# Reshaping a Two-Helix Binder for Inositol-Pentakisphosphate 2-Kinase

The target was inositol-pentakisphosphate 2-kinase from *Yarrowia lipolytica*, possibly one domain of it. The binder was an 84-residue miniprotein.

Target: MSSLPTPLPPYKWTLLTAGNANVVYKSDETDLLLRLRRNRNAPSTAEVDEYLTGTIRPAIGPFLFHYTVVNLPLGFLESLPEAENLDLGEPLGLLMENLGPKPNETNVLKSHAVKINYSDNWESYTVELKPKWLLQSPTAPKDSINCRTCALQLKREKPRICPLKLFNEDEQTSLQALEDVFPGTQKQFEPLAKFFSNSELFAEIRHMQHGDELGILGYANYVQVPPQFVTAMTMRDVSLFVHVQGDSVNGKIVDADLKSVSEKRDYWASLETDLIEGGWYEKPGTNCLLRN

Starting binder: GYSSEDDRLREIAILISQIFFILPQLIQALRSGESSPYDILKFIEALAWLFKDLVDALNGKSSSDDDDDDDDDSGGGGFFYFYR

In silico complex, binder last:
């Protein structure tokens, strides 16, 4: 519950990955990761923490990744590899849990949208994916046979997995979505499919995404879009890590960051317009739940 | 594009490993005669996508290159945190 920053441990940090708003570092001296503000007009770390604490944690609490806010010493950011990607004026970082694969999970199954690292006997595995849109776009044409995610995947030539199928409340439907991408592993995926179909996490993600009542095109005449629309867009772009060991399943959400409406509004509108006018909601060739 | 030749070679190795994971299962399904035509076609479809991705990787095209969109914002270079 404390939001007070703590001292940053003096570890040697190396680059793990960089996103549009964040740069993430790892260290051999800890299992923790260090998330730092990118120099692209990204929200401050304090603004990120405020959004996670005020909006996200009340909704998904036990499924939100664990982190602490840390003070960054003077000169620290300048000492990091690829420091040119960082906002050097940022005084805070996030020290976060490492949700990556366990060391014994050396085998990989990967598609465009899902990566699974598994142990030799499937005793344990770690799944990384973005759930994407768990509801149809409010502005999709009435006769759509593709959900928003499948429509976009089809346009980009990536029609691999339907989130409406994957997170369906019927466990066998969820298992079929996994089979659509990774055939021949249905027994191994039973605990995962049960989690996807039964966990309250996905009911809450769906609820938060339903905060987008009109769709980006339906808000065209608004000076400002409602906050619940912005949060719906956040929840359409989160990352999910699921750790499975035997029957034990533990899922965590990362990257639930506030979206910049001023930077994104026109892009979101143009993309939905293209999906509608290009006929991508109606074009066959996907495994979408909505097709006949 | 790949950020390095090592990343490209790693992707190629993963794709080859996945082909070897799927192909024996297809062969067993064909030999047994107990698998439905639908299940057999799913193995064939999975192999087709893996070969397409393999050809793309051999030509230097990454399967995750188009993930930098705002509603799919995984940072342009990384849909996945732990490798591409």
């Amino acid at each position: 519950m404390s939001s007070l920053p703590t001292p940053l441990p003096p570890y040697k940090w190396t680059l793990l990955t960089a996103g549009n708003a964040n740069v993430v570092y790892k260290s051999d001296e800890t299992d923790l990761l260090l998330r730092l503000r990118r120099n692209r007009n990204a929200p401050s770390t304090a603004e990120v923490d405020e959004y996670l604490t005020g909006t996200i944690r009340p909704a998904i609490g036990p499924f939100l990744f664990h982190y602490t806010v840390v003070n960054l010493p003077l000169g620290f950011l300048e000492s990091l590899p690829e420091a040119e990607n960082l906002d050097l004026g940022e005084p805070l970082g996030l020290l976060m849990e490492n949700l990556g694969p366990k060391p014994n999970e050396t085998n990989v199954l990967k598609s465009h949208a899902v990566k699974i690292n598994y142990s030799d006997n499937w005793e344990s595995y770690t799944v990384e994916l973005k759930p994407k849109w768990l509801l149809q776009s409010p502005t999709a044409p009435k006769d759509s046979i593709n959900c928003r995610t499948c429509a976009l995947q089809l346009k980009r030539e990536k029609p691999r997995i339907c989130p409406l199928k994957l997170f369906n409340e019927d466990e066998q439907t969820s298992l079929q979505a996994l089979e659509d991408v990774f055939p021949g592993t249905q027994k191994q995926f039973e605990p995962l499919a049960k989690f996807f179909s039964n966990s309250e996490l996905f009911a809450e993600i769906r609820h938060m995404q339903h905060g987008d009542e009109l769709g980006i095109l339906g808000y065209a005449n608004y000076v400002q879009v409602p906050p619940q629309f912005v949060t719906a867009m956040t929840m359409r772009d989160v990352s999910l890590f699921v750790h499975v060991q035997g029957d034990s399943v533990n899922g965590k959400i990362v990257d639930a960051d506030l979206k910049s409406v001023s930077e994104k509004r026109d892009y979101w509108a143009s993309l939905e317009t293209d999906l509608i006018e290009g006929g991508w909601y109606e074009k066959p060739g996907t495994n979408c739940l909505l097709r006949n | 594009g790949y950020s390095s030749e090592d990343d490209r070679l790693r992707e190629i190795a993963i794709l080859i490993s996945q082909i070897f994971f799927i192909l024996p299962q297809l062969i067993q399904a064909l030999r047994s005669g107990e698998s439905s035509p639908y299940d057999i076609l799913k193995f064939i479809e999975a192999l087709a996508w893996l070969f397409k991705d393999l050809v793309d990787a051999l030509n230097g095209k990454s399967s995750s290159d188009d993930d930098d969109d705002d509603d799919d914002d995984s940072g342009g270079g990384g849909f996945f945190y732990f490798y591409r």

Every structure and every binding outcome described here was computed, not measured, so whether any of these designs truly binds is unknown.

The target's site mixed greasy and charged surface. A strand carried V108, L109 and K110, a loop offered F182, P183 and G184, and basic residues such as K130, K132, R156, R160 and K264 sat close to acidic ones such as D237.

In the starting model, the binder's helix 1 lay on the strand and its helix 2 met P183 and the E157–R160 loop. A run of nine aspartates, D65 to D73, faced the mixed charges, and an aromatic tail, F79 to Y83, reached a further patch around E128 and F241.

Each design below changed the running best, meaning the best design so far. A design replaced it only if it was predicted to be better.

## Q18->A, E45->K and A46->M

This design changed one residue on helix 1 and two on helix 2. Together the mutations were predicted to be strongly deleterious, and the running best stayed as it was. Before the change, the binder's Q18 packed on the target's L109 and K110, and its side chain hydrogen-bonded to K110's backbone. A46 packed on P183, while E45 made only slight contact with N287. The new model gave no dependable placement, so its contacts explain nothing. Alanine cannot make Q18's side-chain hydrogen bond, but the three mutations were not separated.

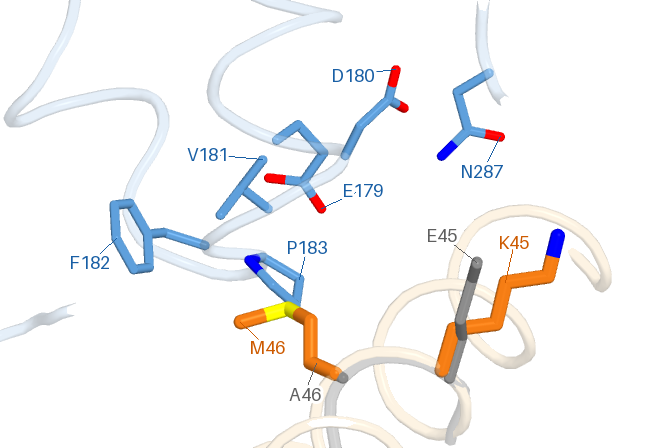
A46->M and E45->K near the target's E179, D180, V181, F182, P183 and N287, with the old side chains gray, the new ones orange and the target's residues blue. Only one of the repeated predictions is pictured each time, with dashes for its possible hydrogen bonds; the text follows the consensus of the predictions, so the two can differ.

## D69->E

Lengthening this loop acid by one carbon was predicted to be neutral, so D69 stayed. D69 had packed on the target's R156 and Y267, with a salt bridge to R156 and a hydrogen bond to Y267. E69 kept only a backbone hydrogen bond to Y267. Meanwhile the binder's D71 gained a salt bridge with K132, which may have offset the loss.

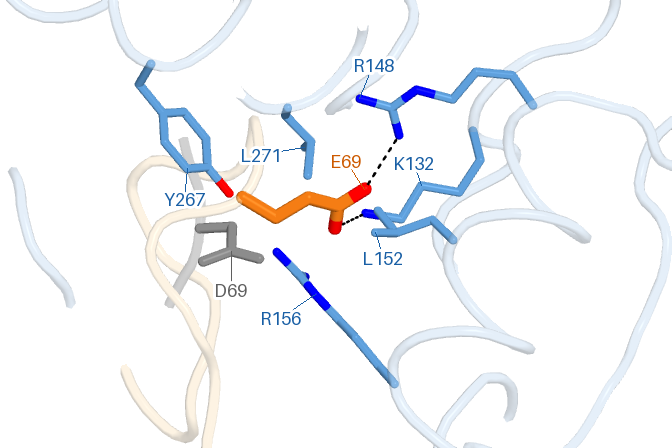
D69->E beside the target's K132, R148, L152, R156, Y267 and L271.

## F79->G, F80->L and Y81->W

Three neighbors in the aromatic tail changed at once, and predicted affinity held level. The running best was kept. G79 lost the packing F79 had made on A113, K130 and K132, and L80 kept only E128 from F80's wider set of contacts. W81 retained the hydrogen bond to D255 and added packing on V24 and M96. The larger aromatic ring may have balanced what its neighbors gave up.

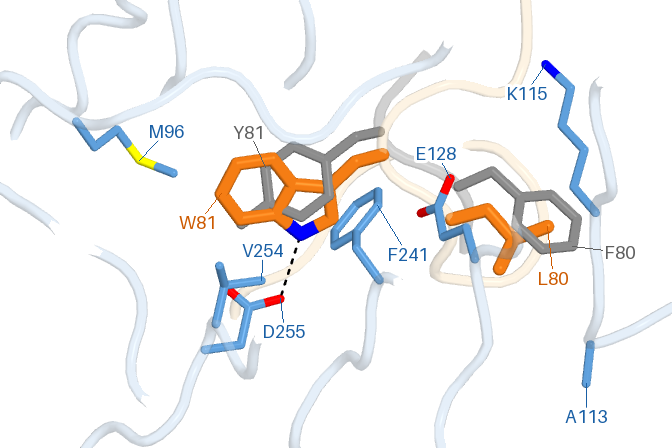
Y81->W and F80->L around the target's M96, A113, K115, E128, F241, V254 and D255.

## D67->T, D71->A and D73->Q

Removing three of the nine acids was predicted to be harmless but no improvement, so all three returned. D67 had bonded to H112, and T67 made a backbone hydrogen bond to R156 instead. A71 packed on D237, and Q73 took away a negative charge that had sat close to that same acid. D69 lost its salt bridge with R156, but D68 formed one. Within such a run, one acid can apparently stand in for another.

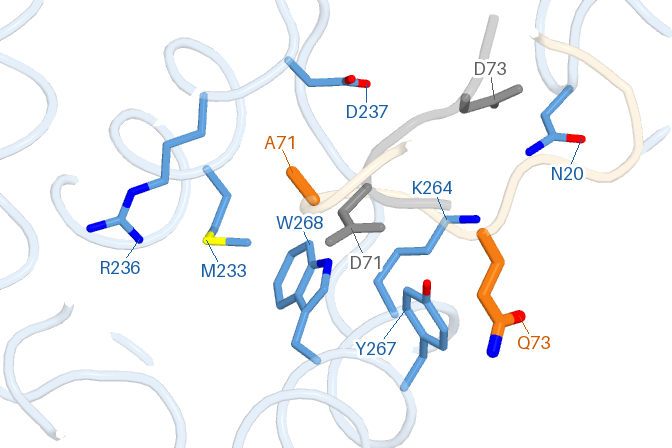
D73->Q and D71->A near the target's N20, M233, R236, D237, K264, Y267 and W268.

## D73->E

Here the charge stayed and only the length grew. The mutation was predicted to be neutral and was not carried forward. D73 had sat near D237, an unfavorable pairing of like charges, whereas E73 lightly touched K264. Elsewhere, D69 lost its salt bridge with R156 and moved close to D237, and D67 lost its bond to H112. Relief at one acid seems to have been paid for at others.

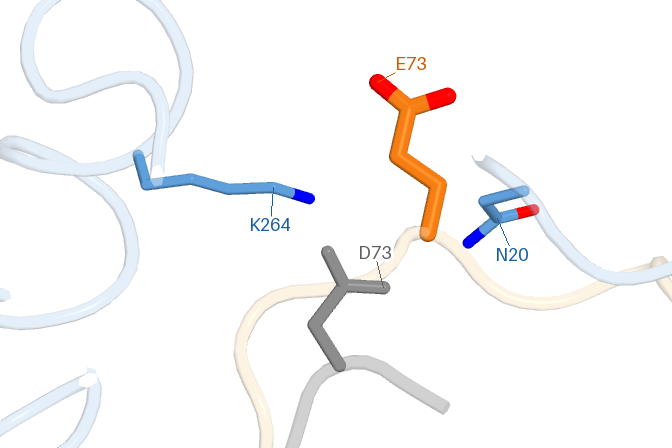
D73->E beside the target's N20 and K264.

## E11->K

This single mutation on helix 1 reversed a charge. Predicted affinity fell sharply, and E11 was retained. E11 had formed a salt bridge with the target's K110. A lysine there would set positive against positive, which probably accounts for much of the fall, although the model gave no reliable pose in which to see it.

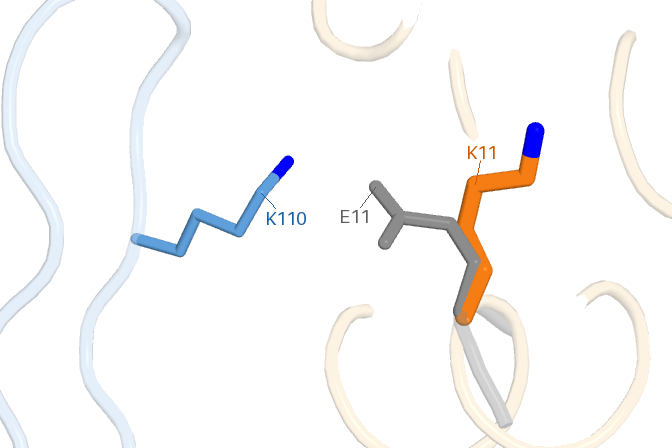
E11->K opposite the target's K110.

## W49->L, D69->E and R84->K

This design joined a helix 2 mutation to one in the acidic loop and one at the tail's end. It was predicted to be deleterious, and none of the three was kept. W49 had packed on E157, P159 and R160, but L49 held no steady contact. E69 lost the salt bridge with R156, K84 packed on D28, and E11's salt bridge with K110 disappeared. Since D69->E alone had been neutral, the loss of the broad tryptophan is a reasonable suspect, but it was never tested by itself.

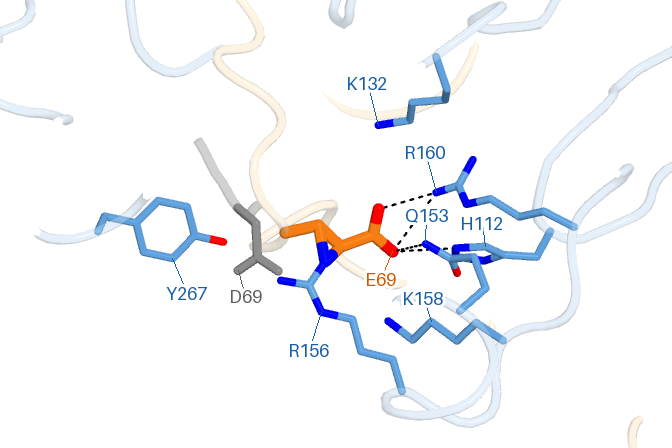
D69->E near the target's H112, K132, Q153, R156, K158, R160 and Y267.

## I22->Y, F43->N and Y83->W

One mutation fell on each helix and one on the tail. The set was predicted to be neutral, leaving the running best in place. Y22 spread from P183 onto L109 and F182, and W83 packed on K115, which Y83 had only grazed. N43 still packed on P183 but lost G184. Added aromatic contact may have made up for the smaller, polar asparagine.

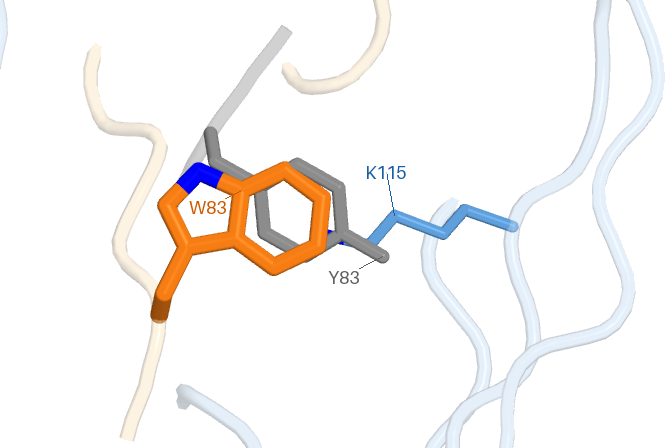
Y83->W beside the target's K115.

## Q18->T

This was a single mutation on helix 1, at the strand. It was predicted to be beneficial, and T18 entered the running best. T18 kept the side-chain hydrogen bond to K110's backbone and the packing on L109, giving up only the packing on K110. The pose also shifted: S17 gained a side-chain hydrogen bond to V108's backbone, F21 packed on W122, and W49 exchanged E157 and R160 for H112. A shorter side chain that still hydrogen-bonds may suit this strand better than glutamine.

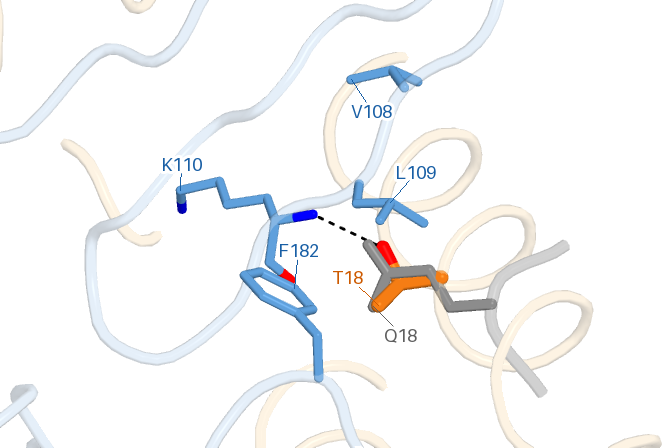
Q18->T at the target's V108, L109, K110 and F182.

## D68->S

With T18 in place, this loop acid became a small polar residue. The mutation was predicted to be neutral, and D68 stayed. Its salt bridge with R160 was lost, while S68 packed on Y267. The pose moved, bringing F79 onto T17 and N22 and Y83 onto N98. Those new tail contacts may have compensated for the missing charge pair.

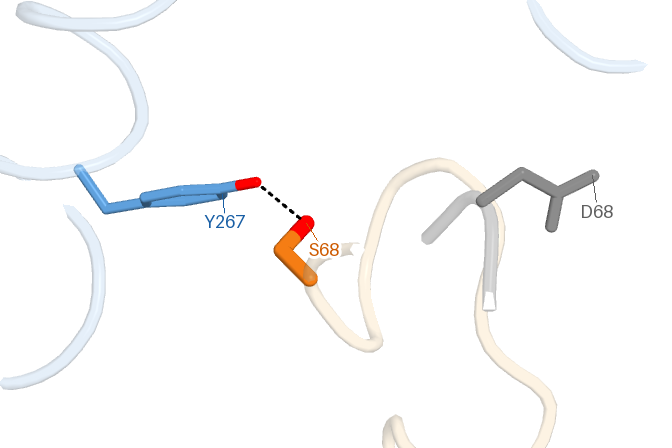
D68->S beside the target's Y267.

## F43->W

A larger aromatic on helix 2 left predicted affinity essentially unchanged, so F43 remained. W43 packed on D180 and P183, and its side chain hydrogen-bonded to E179's backbone, but contact with G184 was lost. A46 also left P183, and D39 came close to D180, acid against acid. The gains and losses look roughly even.

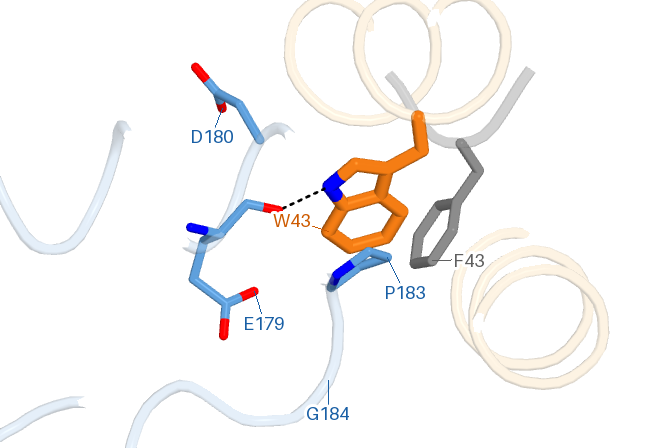
F43->W among the target's E179, D180, P183 and G184.

## I22->V, K61->R and Y81->F

These mutations were spread over helix 1, a loop and the tail. Together they were predicted to be harmless, and the running best did not change. V22 touched P183 only lightly, and residue 61 had no steady contact before or after. F81 lost Y81's hydrogen bond and packing at K110, as well as its backbone hydrogen bond to E128, but packed on T17. Nothing in these contacts clearly explains why the losses cost so little.

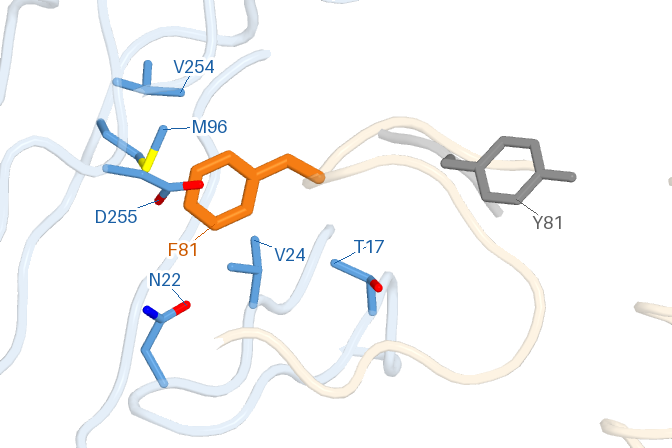
Y81->F near the target's T17, N22, V24, M96, V254 and D255.

## F80->Y

Adding a hydroxyl to this tail ring was predicted to be neutral, and F80 was kept. Y80 preserved the backbone hydrogen bond to E128 and gained packing on T17. R84 formed a salt bridge with D31, but D72 drew close to D237, where like charges oppose. The ring's chemistry hardly changed, which fits the flat outcome.

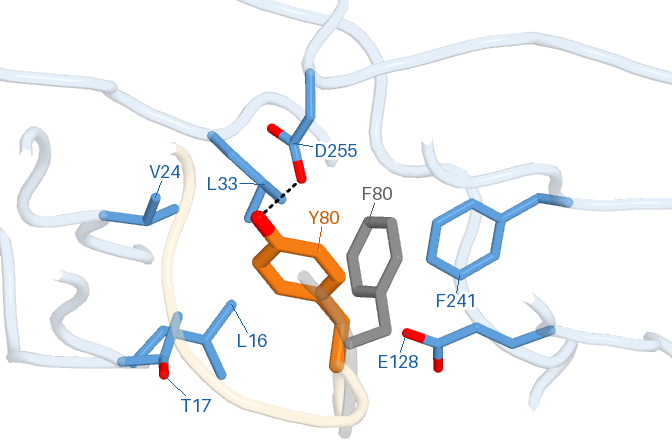
F80->Y among the target's L16, T17, V24, L33, E128, F241 and D255.

## S74->R

A long basic residue was placed just after the acidic run. Predicted affinity neither rose nor fell appreciably, and S74 stayed. S74 had no steady contact. R74 made a hydrogen bond to N20, but through its backbone, so the new positive charge found no partner of its own. That may be why it brought no benefit.

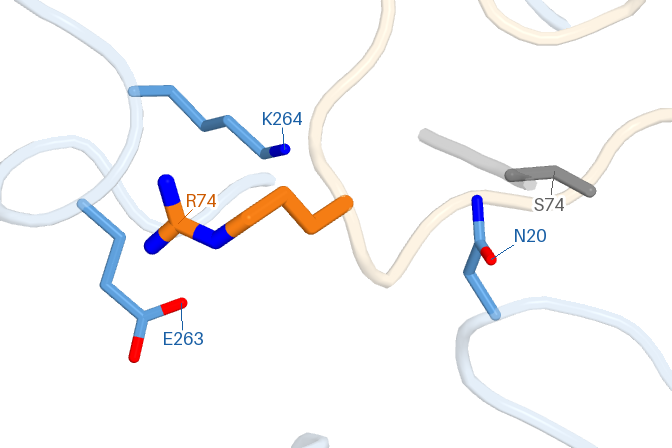
S74->R near the target's N20, E263 and K264.

## D68->K, G75->A and R84->V

Two loop mutations were joined by one at the tail's end. The combination was predicted to be neutral and was set aside. K68 lost the salt bridge with R160 and lightly touched Y267. A75 lost G75's backbone hydrogen bond to N20, and V84 made no steady contact. K52's side chain gained a hydrogen bond to E157's backbone, perhaps a partial repayment.

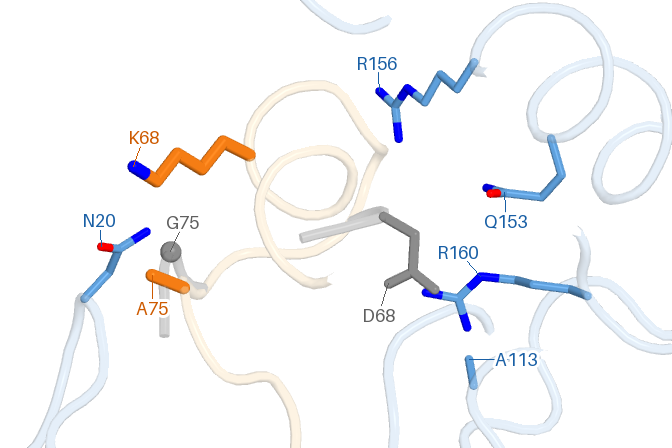
G75->A and D68->K around the target's N20, A113, Q153, R156 and R160.

## F82->H

Replacing this tail phenylalanine with a smaller, more polar ring was predicted to be neutral, so F82 remained. F82 had packed on L16, while H82 made only slight contact with L16, T17 and E128. F82's contact was already narrow in this pose, so there was probably little to lose.

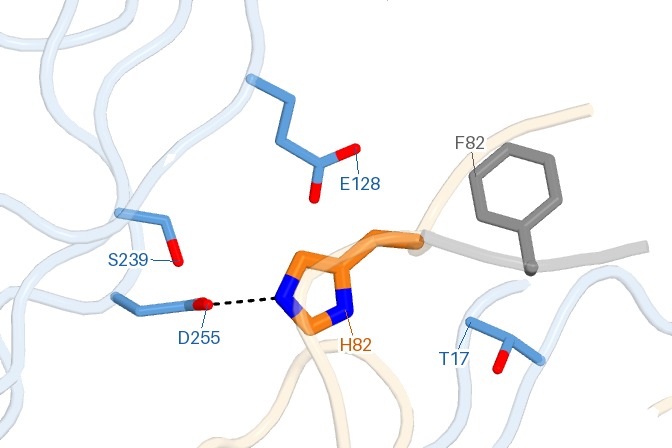
F82->H near the target's T17, E128, S239 and D255.

## S63->P, S64->F and D69->E

Three loop mutations arrived together. They were predicted to be beneficial, and all three joined the running best. Neither serine had held steady contact. P63 made a backbone hydrogen bond to R160, and F64 packed on K110, S111 and A113. D69 had only grazed R156 and Y267, but E69 formed salt bridges with K132 and R148, hydrogen-bonded to W133 and packed on M233 and R236, despite lying near D237. The pose shifted as well. New greasy contact and better-paired charge may both have helped, but their shares cannot be separated.

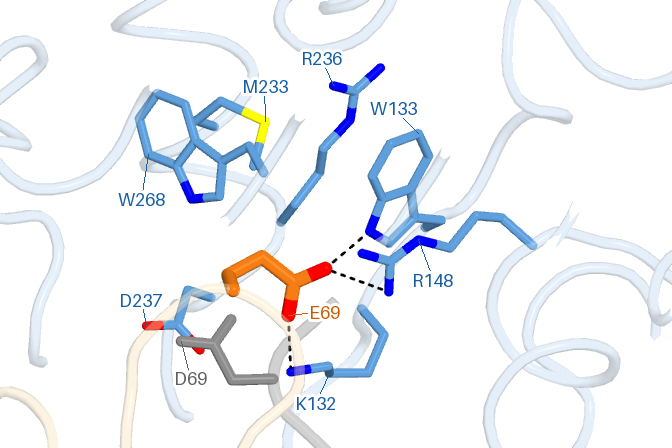
D69->E among the target's K132, W133, R148, M233, R236, D237 and W268.

## The best design

The overall best design carried Q18->T, S63->P, S64->F and D69->E, and was predicted to bind far better than the start.

Final binder: GYSSEDDRLREIAILISTIFFILPQLIQALRSGESSPYDILKFIEALAWLFKDLVDALNGKSPFDDDDEDDDDSGGGGFFYFYR

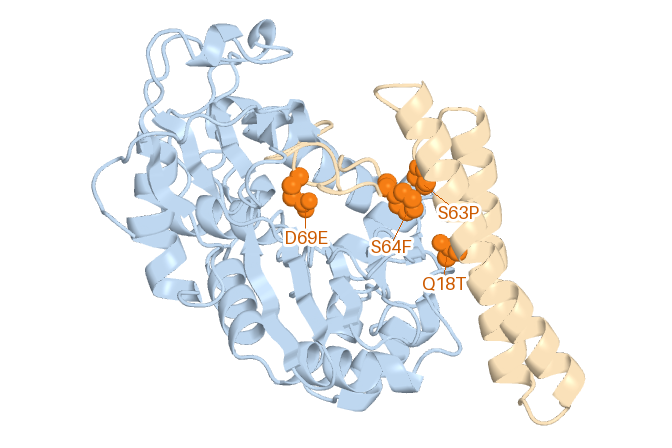
The whole final complex, with the target pale blue, the binder pale orange and the side chains that differ from the start shown as orange spheres.

## What this target wants from a binder

On helix 1, the predictions favor an acid at position 11 to pair with K110, and a lysine there should be avoided. Position 18 favors a short side chain that can hydrogen-bond to K110's backbone: threonine was preferred to glutamine, while alanine was tested only in a poor combination.

Around P183, position 22 is best kept hydrophobic, though tyrosine and valine were both tolerated within combinations. Position 43 accepted tryptophan alone and asparagine in company. Keeping the broad aromatic W49 is prudent, but the evidence comes from a mixed design.

The acidic run favors negative charge facing K130, K132, R148, R156 and K264, and is best kept away from D237. Single acids often proved replaceable. Glutamate at 69 was neutral alone, part of a worse design with W49->L and R84->K, and part of a better one with P63 and F64, so its value seems to depend on its surroundings. Proline at 63 and phenylalanine at 64 are favored as part of that set.

The tail, positions 79 to 84, tolerated most changes, so it appears a less rewarding place to seek large predicted gains.